# Mutating a minibinder against a cupin domain

The target is a cupin domain from the Klebsiella/Raoultella group.

Target sequence: MIGHLRYLGLLLPLFTFSSSAAEQNPAVQIAPAGSQNAVYGPAENFTGRVRVDPLFKPDNEISVSGAYVTFEPGARSAWHTHPAGQRLIVTSGVGLTQQAGQPVQVIRTGDVVSCPAGVKHWHGGCPWQCNDASGDYRDCGWQKR

Starting binder sequence: DSKYLKVLTLNFYPDDDGDDEKEYTLTPRYYYGDDVDYAIFTLTVTKGGVTSTVRTTRVYLPKQ

Predicted structure:
């Protein structure tokens, strides 16, 4: 689990594939929609099926990685932290998140979840029985783990 | 309704430059129409007076 916390931030920026920038001028780069390969999250970091669609890696100008992440119902991340925090924008559906020591909270499309640096948390898809407008997730069996 | 949770994740990493720290702002803009409501989120990064941006596509919001 502890290794997962450090390596969860490794999804996008960890491969050393940098071109030889010393000889070439910077240029605008476009990654067309759908051109970057999706990966499924490894079982060390996720329960259930979680699809990761990378968008961008950190570089000298921005210290942020971006990805779209799709959780099947009941799929979730492991407990983890981020070294300088995380913002999570819900783009579709309803899910759950929890900070260590706090109750589970429902997150809905349009919500922004702000996860401070070093704060242990997880997030994931709501099981289908808990995906209602009332937000009463307590009957959905999330505590199987 | 979709039973999948879809998110855009923005993971932040420490900056060891020392002098000019990067500043980040995540700004929503909401659009309300007769049939469709949506938001567009913009991440703005500022370092040494230079600004860069990244924007989402439309995030369609449920009607009330």
């Amino acid at each position: 689990m502890i290794g997962h916390l450090r390596y969860l931030g490794l999804l996008l920026p960890l491969f050393t594939f940098s071109s030889s920038a010393a000889e070439q001028n910077p240029a605008v780069q476009i990654a067309p929609a759908g051109s970057q390969n999706a990966v499924y999250g490894p079982a060390e970091n996720f329960t259930g099926r979680v699809r990761v669609d990378p968008l961008f890696k950190p570089d000298n100008e921005i210290s942020v990685s971006g990805a779209y992440v799709t959780f099947e119902p009941g799929a979730r991340s492991a407990w983890h932290t981020h070294p300088a925090g995380q913002r999570l924008i819900v783009t579709s559906g309803v899910g759950l998140t929890q900070q260590a020591g706090q109750p589970v909270q429902v997150i809905r499309t349009g919500d922004v979840v702000s996860c401070p640096a070093g704060v242990k948390h997880w997030h994931g898809g709501c099981p289908w029985q808990c995906n209602d407008a009332s937000g009463d997730y307590r009957d959905c069996g999330w505590q199987k783990r | 309704d979709s039973k999948y949770l879809k998110v855009l994740t923005l993971n932040f990493y420490p900056d060891d430059d020392g002098d000019d720290e990067k500043e980040y702002t995540l700004t929503p803009r909401y659009y309300y129409g007769d049939d469709v409501d949506y938001a567009i989120f913009t991440l703005t990064v500022t370092k040494g007076g230079v600004t860069s941006t990244v924007r989402t596509t439309r995030v369609y919001l449920p009607k009330q």

All structures and binding effects described here are computed, not measured.

## Design 1: Ser2Thr and Val7Glu

The starting binder is the first reference, the design to beat. Its loop residue Ser2 grazes target Gly93 and Asn131. Val7, in its first strand, pairs backbones with target Val69 and touches Leu88 and Val90.

Predicted binding is unchanged, and the reference stays. Thr2 remains peripheral. Glu7 keeps the pairing and hydrogen-bonds to target His123, which may offset the cost of a charge among nonpolar residues.

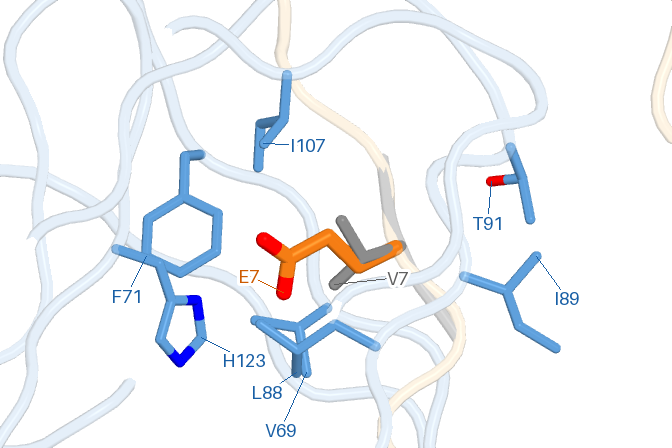
Val7Glu near target Val69, Leu88 and His123, with the old side chain gray, the new one orange and target residues blue. Each close-up shows one of several predicted models, with close polar atoms joined by dashes; a bond that most other predictions lack is treated as absent in the text.

## Design 2: Lys3Tyr and Lys6Arg

Binder Lys3 leans on target Trp128. Lys6, in the first strand, touches target Thr70 and makes backbone hydrogen bonds with Thr91 and Ser92.

The pair is predicted to be neutral and is dropped. Tyr3 adds target Gln129, and Arg6 shifts toward Tyr68. The backbone bonds survive and may matter more than either side chain.

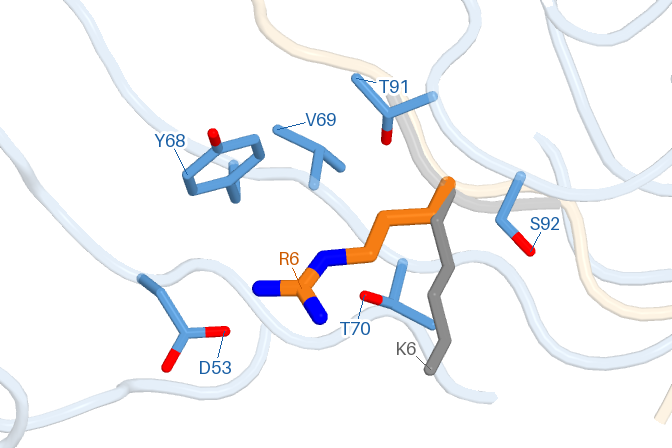
Lys6Arg beside target Tyr68, Thr70, Thr91 and Ser92.

## Design 3: Phe12Tyr and Tyr60Phe

Phe12 ends the binder's first strand, pairing with target Gly85 and lying against Val64, Ala84, Gln86 and Arg87. Tyr60, in the fourth strand, brushes target Thr109.

Predicted binding stays level, so neither is kept. Tyr12 retains most contacts and Phe60 stays marginal, suggesting that neither hydroxyl matters much.

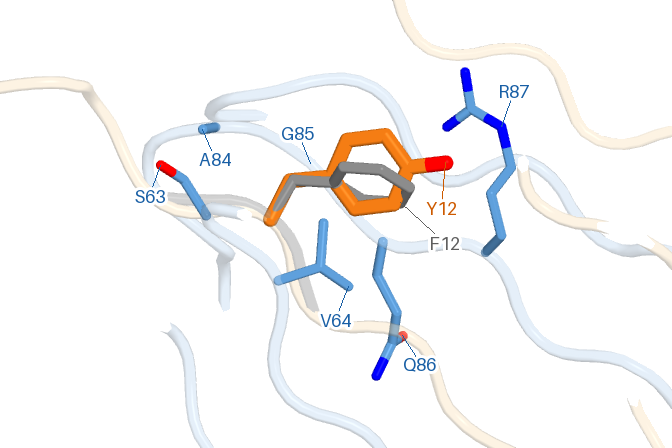
Phe12Tyr among target Val64, Ala84, Gly85 and Arg87.

## Design 4: Phe41Leu

Phe41, in the binder's third strand, covers target Ile89, Gly110 and Val112.

This mutation is predicted to be neutral and is set aside. Leu41 reaches only Ile89, but binder Leu26 now meets target Val112, perhaps compensating for the missing ring.

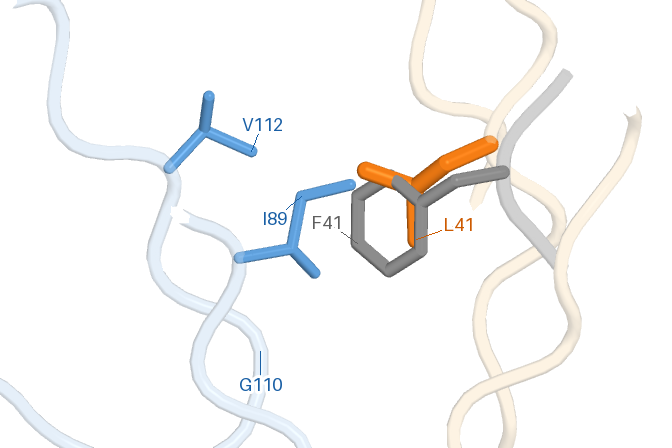
Phe41Leu with target Ile89, Gly110 and Val112.

## Design 5: Leu8Phe and Phe41Met

Binder Leu8, in the first strand, pairs with target Ile89 and touches Tyr68. Phe41 also rests on that isoleucine.

The reference stands, with predicted binding unchanged. Phe8 spreads onto target Leu55, Gly66 and Ala67, while flexible Met41 reproduces the phenylalanine's contacts. The wider coverage brings no evident gain.

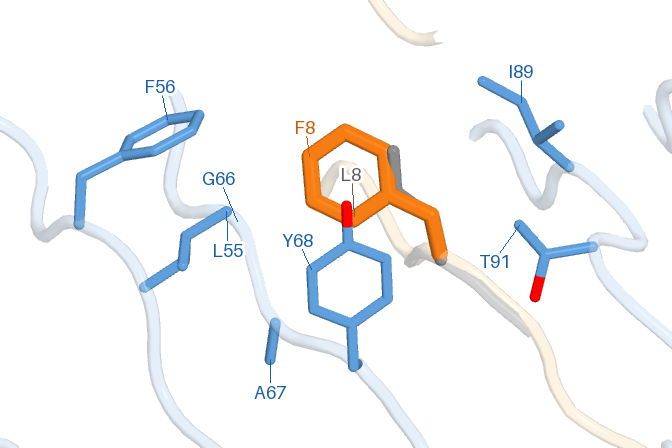
Leu8Phe near target Leu55, Ala67, Tyr68 and Ile89.

## Design 6: Lys3Gln and Thr9Phe

Binder Lys3 contacts target Trp128. Thr9, midway along the first strand, touches target Val69 and hydrogen-bonds to the Ala67 backbone through both main chain and side chain.

The predicted effect is neutral, and both are discarded. Gln3 leaves the tryptophan. Phe9 gives up the side-chain bond but reaches target Phe71, Leu88 and His123, so gains and losses may cancel.

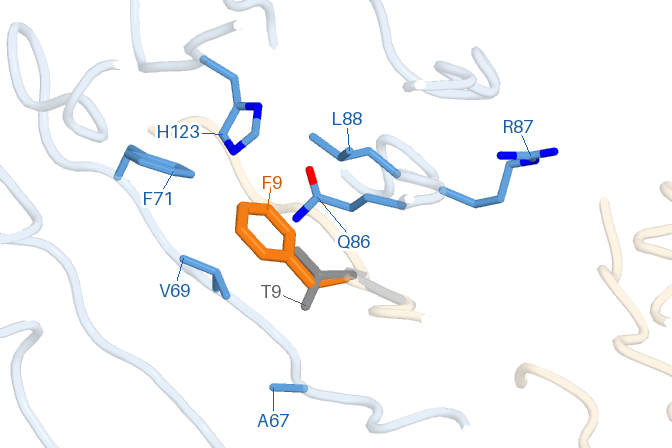
Thr9Phe with target Ala67, Val69, Phe71, Leu88 and His123.

## Design 7: Val7Ala and Phe12Met

Binder Val7 sits among target Val69, Leu88 and Val90, while Phe12 spans target Val64 and Ala84 through Arg87.

Predicted binding is reduced, and the reference is retained. Ala7's side chain reaches only Leu88, Met12 loses Val64, and binder Tyr24 loses its hydrogen bond to target Ser63. Thinner packing along the strand is a plausible cause, though neither mutation is isolated.

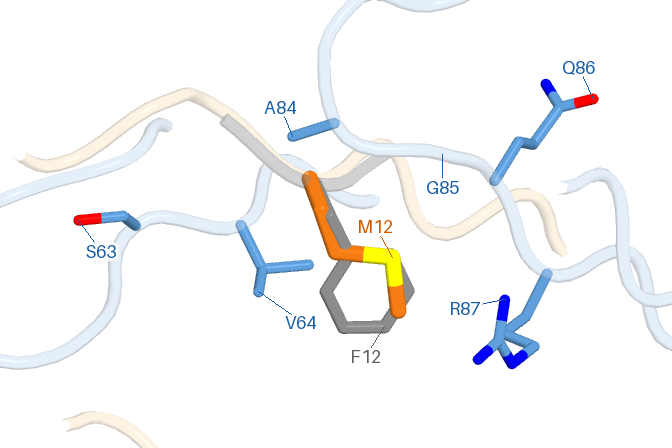
Phe12Met beside target Val64, Ala84, Gly85 and Arg87.

## Design 8: Lys6Leu and Leu26His

Binder Lys6 lies along target Thr70, Thr91 and Ser92. Leu26, in the second strand, rests against target Arg87 and Ile89.

The pair is predicted to be strongly deleterious and is rejected. The binder has no reliable placement, so contacts cannot explain the result. A polar histidine may suit Ile89 poorly, or leucine may disturb position 6.

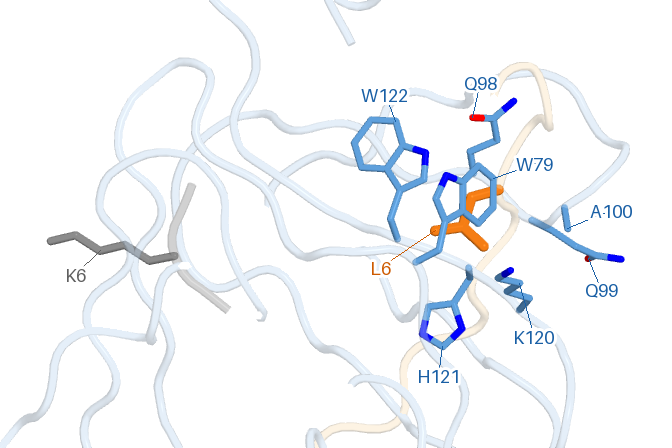
Lys6Leu, with the variant laid onto the earlier design's pose and target Trp79, Gln98, His121 and Trp122 drawn.

## Design 9: Val54Ile

Val54, in the binder's fourth strand, has no consistent contact with the target.

Predicted binding is improved, making this the new reference. Ile54 reaches target Phe56, and binder Leu43 meets target Val64. The extra methyl group may help close a nonpolar gap in this background.

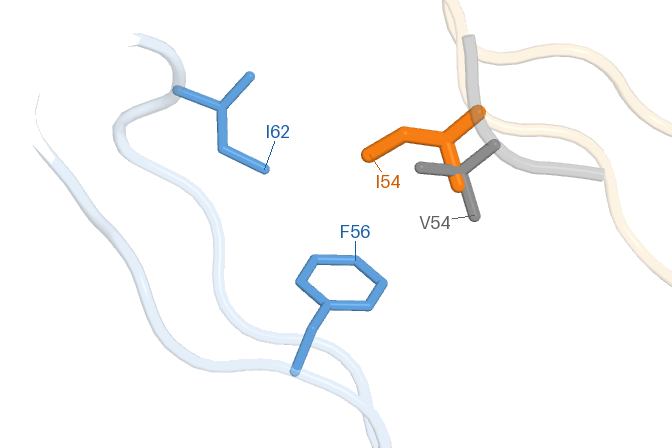
Val54Ile near target Phe56 and Ile62.

## Design 10: Leu10Glu and Lys22Phe

Binder Leu10, in the first strand, pairs with target Arg87 and touches Val64. Loop residue Lys22 lies against target Glu61 and Ile62 and hydrogen-bonds to Ser63.

Together they are predicted to be deleterious, and neither carries forward. Glu10 keeps only the backbone pairing, with no salt bridge to the arginine, and Phe22 touches only Glu61. Lost nonpolar packing, the lost hydrogen bond or both could be responsible.

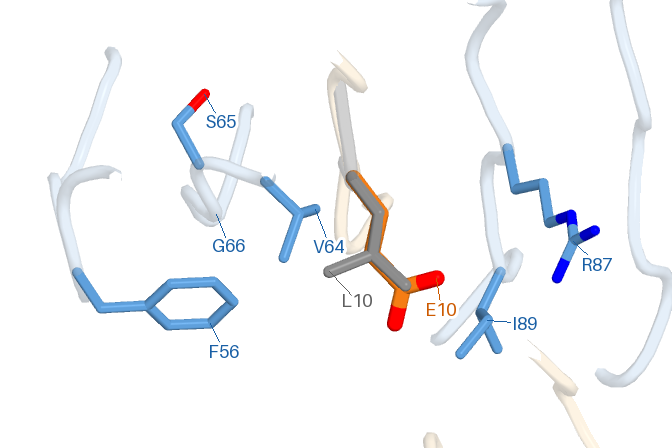
Leu10Glu among target Phe56, Val64, Arg87 and Ile89.

## Design 11: Lys6Glu

Binder Lys6 touches target Thr70 and Ser92, with its backbone bonded to Thr91 and Ser92.

Reversing the charge leaves predicted binding unchanged, and the reference holds. Glu6 preserves the backbone bonds, touches target Tyr68 and adds a side-chain hydrogen bond to Thr91. The sign of the charge seems unimportant here.

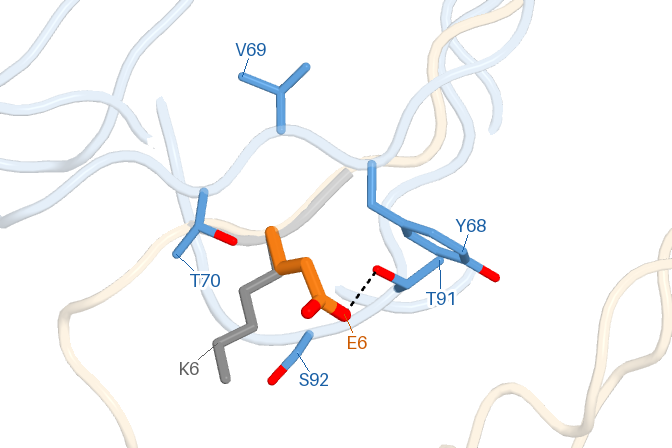
Lys6Glu with target Tyr68, Thr70, Thr91 and Ser92.

## Design 12: Asn11Asp

Asn11, in the binder's first strand, pairs with target Ser65 and hydrogen-bonds to Gln86.

The mutation is predicted to be neutral and is not adopted. Asp11 makes the same bonds, probably because it has a similar shape and can also accept a hydrogen bond.

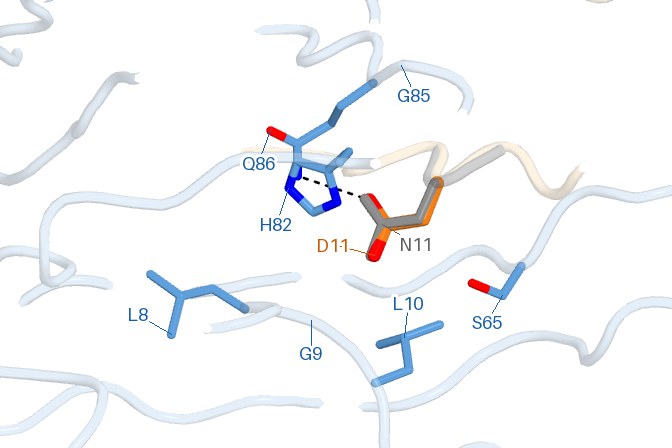
Asn11Asp near target Ser65, His82 and Gln86.

## Design 13: Asp15Asn

Asp15, in the loop after the binder's first strand, hydrogen-bonds to target Ser63.

Predicted binding is unaffected, and aspartate stays. Asn15 only skims the serine, so this loop bond appears dispensable.

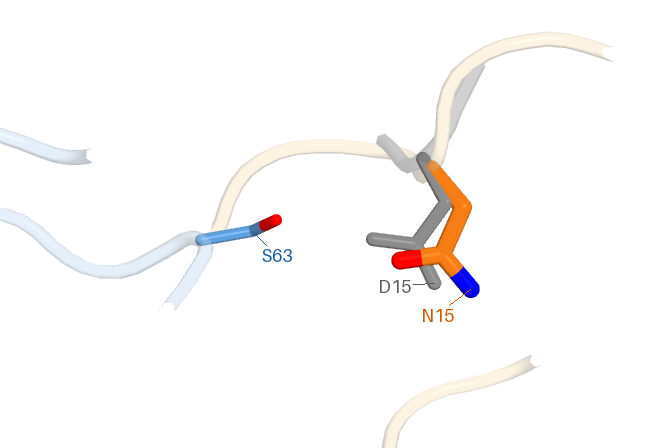
Asp15Asn beside target Ser63.

## Design 14: Leu5Tyr and Lys6Glu

Leu5 opens the binder's first strand, pairing with target Phe71 in a pocket lined by Val90, Val94, Gly95, Ile107, Gly124 and Gly125. Lys6 touches target Thr70 and Ser92.

This combination is predicted to be beneficial and becomes the reference. Tyr5 keeps the pocket contacts and hydrogen-bonds to target His123, while Glu6 keeps the backbone bonds. Lys6Glu alone was neutral, which points to tyrosine, by itself or together with glutamate. The histidine bond may contribute, though that does not make it essential.

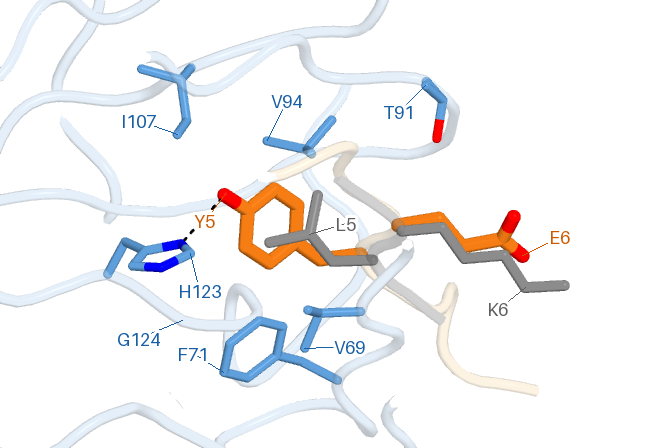
Leu5Tyr and Lys6Glu with target Phe71, Thr91, Val94, Ile107 and His123.

## Design 15: Phe41Tyr and Arg55Ile

Binder Phe41 lies over target Ile89, Gly110 and Val112. Binder Arg55, in the fourth strand, touches the target's Leu55.

Predicted binding improves, and both mutations enter the reference. Tyr41 keeps the ring's contacts and hydrogen-bonds to the target Gly110 backbone. Ile55 meets target Leu55 and Phe56, a patch that should suit a nonpolar, strand-favoring residue. Binder Thr57 also gains a hydrogen bond to target Tyr68. Either mutation could account for the gain.

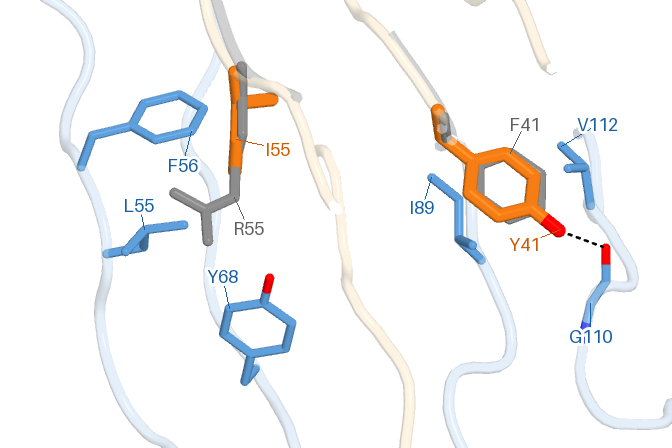
Phe41Tyr and Arg55Ile with target Leu55, Phe56, Ile89, Gly110 and Val112.

## Design 16: Tyr13Leu

Binder Tyr13, just past the first strand, pairs with target Ser63, touches Pro58 and Val64, and hydrogen-bonds to Ser65.

The change is predicted to be neutral, so tyrosine remains. Leu13 loses Val64 and the Ser65 bond, but the backbone pairing and proline contact apparently suffice.

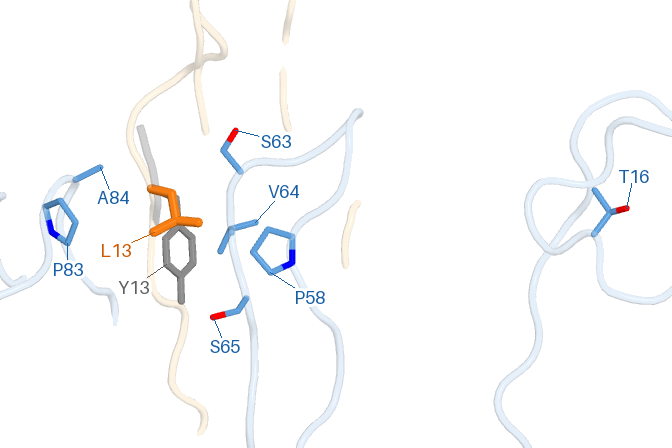
Tyr13Leu near target Pro58, Ser63, Val64 and Ser65.

## Design 17: Tyr5Asn

Binder Tyr5 fills the pocket beside target Phe71 and hydrogen-bonds to His123.

Predicted binding is about the same, and the reference keeps Tyr5. Asn5 loses the histidine bond and much of the packing, but stays paired with Phe71 and bonds to the target Ser92 backbone. That bond may compensate, although the contacts do not fully explain this tolerance.

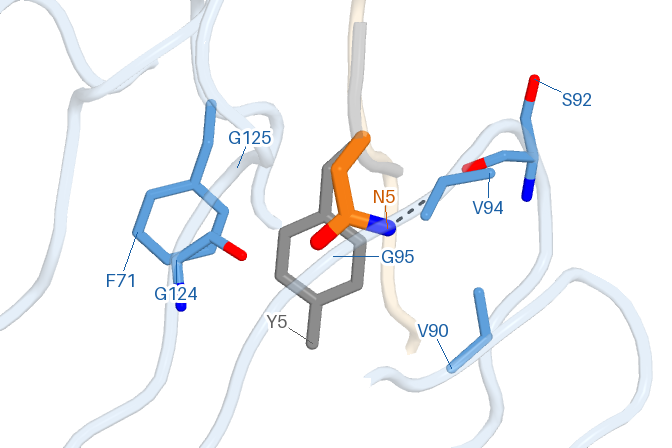
Tyr5Asn with target Phe71, Ser92, Val94 and Gly95.

## Design 18: Ile54Val

Binder Ile54 now touches target Phe56 and Ile62.

The reversion is predicted to be neutral, and Ile54 is retained. Val54 reaches both residues in this background, unlike in the starting binder. Contact with the patch may therefore matter more than the extra methyl group.

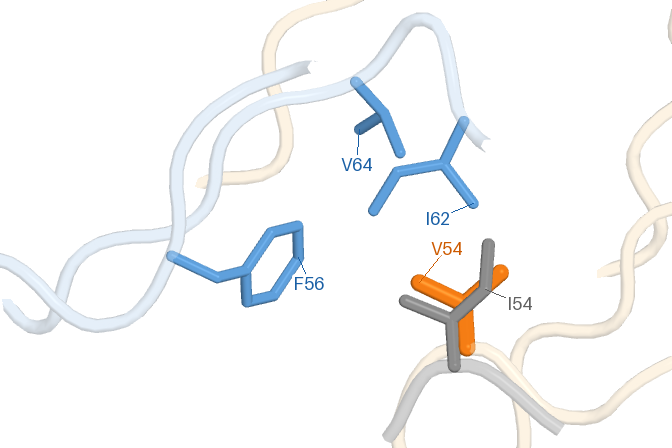
Ile54Val beside target Phe56, Ile62 and Val64.

## Design 19: Ser2His and Leu10Met

Binder Ser2 grazes target Ser92, and Leu10 lies against target Phe56 and Arg87.

With predicted binding unchanged, neither is adopted. His2 touches target Pro73. Met10 keeps Arg87 and trades Phe56 for Ile89, probably staying nonpolar enough to stand in for leucine.

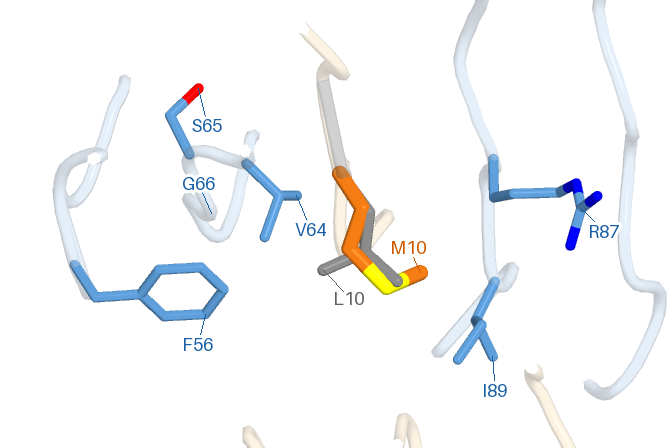
Leu10Met among target Phe56, Arg87 and Ile89.

## The final design

Design 15 is the best overall, carrying Leu5Tyr, Lys6Glu, Phe41Tyr, Val54Ile and Arg55Ile. Its predicted binding is greatly improved over the start, and its interface is modelled with confidence.

Final binder sequence: DSKYYEVLTLNFYPDDDGDDEKEYTLTPRYYYGDDVDYAIYTLTVTKGGVTSTIITTRVYLPKQ

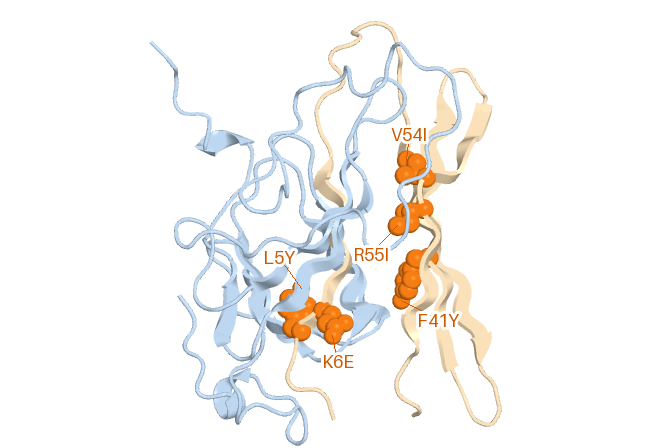
The final complex, with the target pale blue, the binder pale orange and side chains that differ from the start as orange spheres.

## What this target wants from a binder

The predictions favor a strand that completes the target's sheet. Binder residues 5 to 13 pair with target Ser63 through Phe71 on one side and Gly85 through Ser92 on the other.

Along this strand, they favor tyrosine at 5, though asparagine is tolerated, and a long polar side chain of either charge at 6. Position 7 accepts valine or a glutamate reaching target His123. Positions 8 and 10 suit sizeable nonpolar residues, 9 takes threonine or phenylalanine, 11 asparagine or aspartate, 12 an aromatic ring, and 13 tyrosine or leucine.

Elsewhere, the best model has nonpolar residues at binder positions 54 and 55 against target Leu55, Phe56 and Ile62, with Leu26 and Tyr41 covering target Ile89. The mutations tried at loop positions 2, 3 and 15 offer no predicted gain.

The combinations to avoid are Val7Ala with Phe12Met, Leu10Glu with Lys22Phe and, above all, Lys6Leu with Leu26His. Each shrinks or adds polarity to a nonpolar interface side chain, but because they come in pairs, the predicted losses cannot be assigned to single mutations.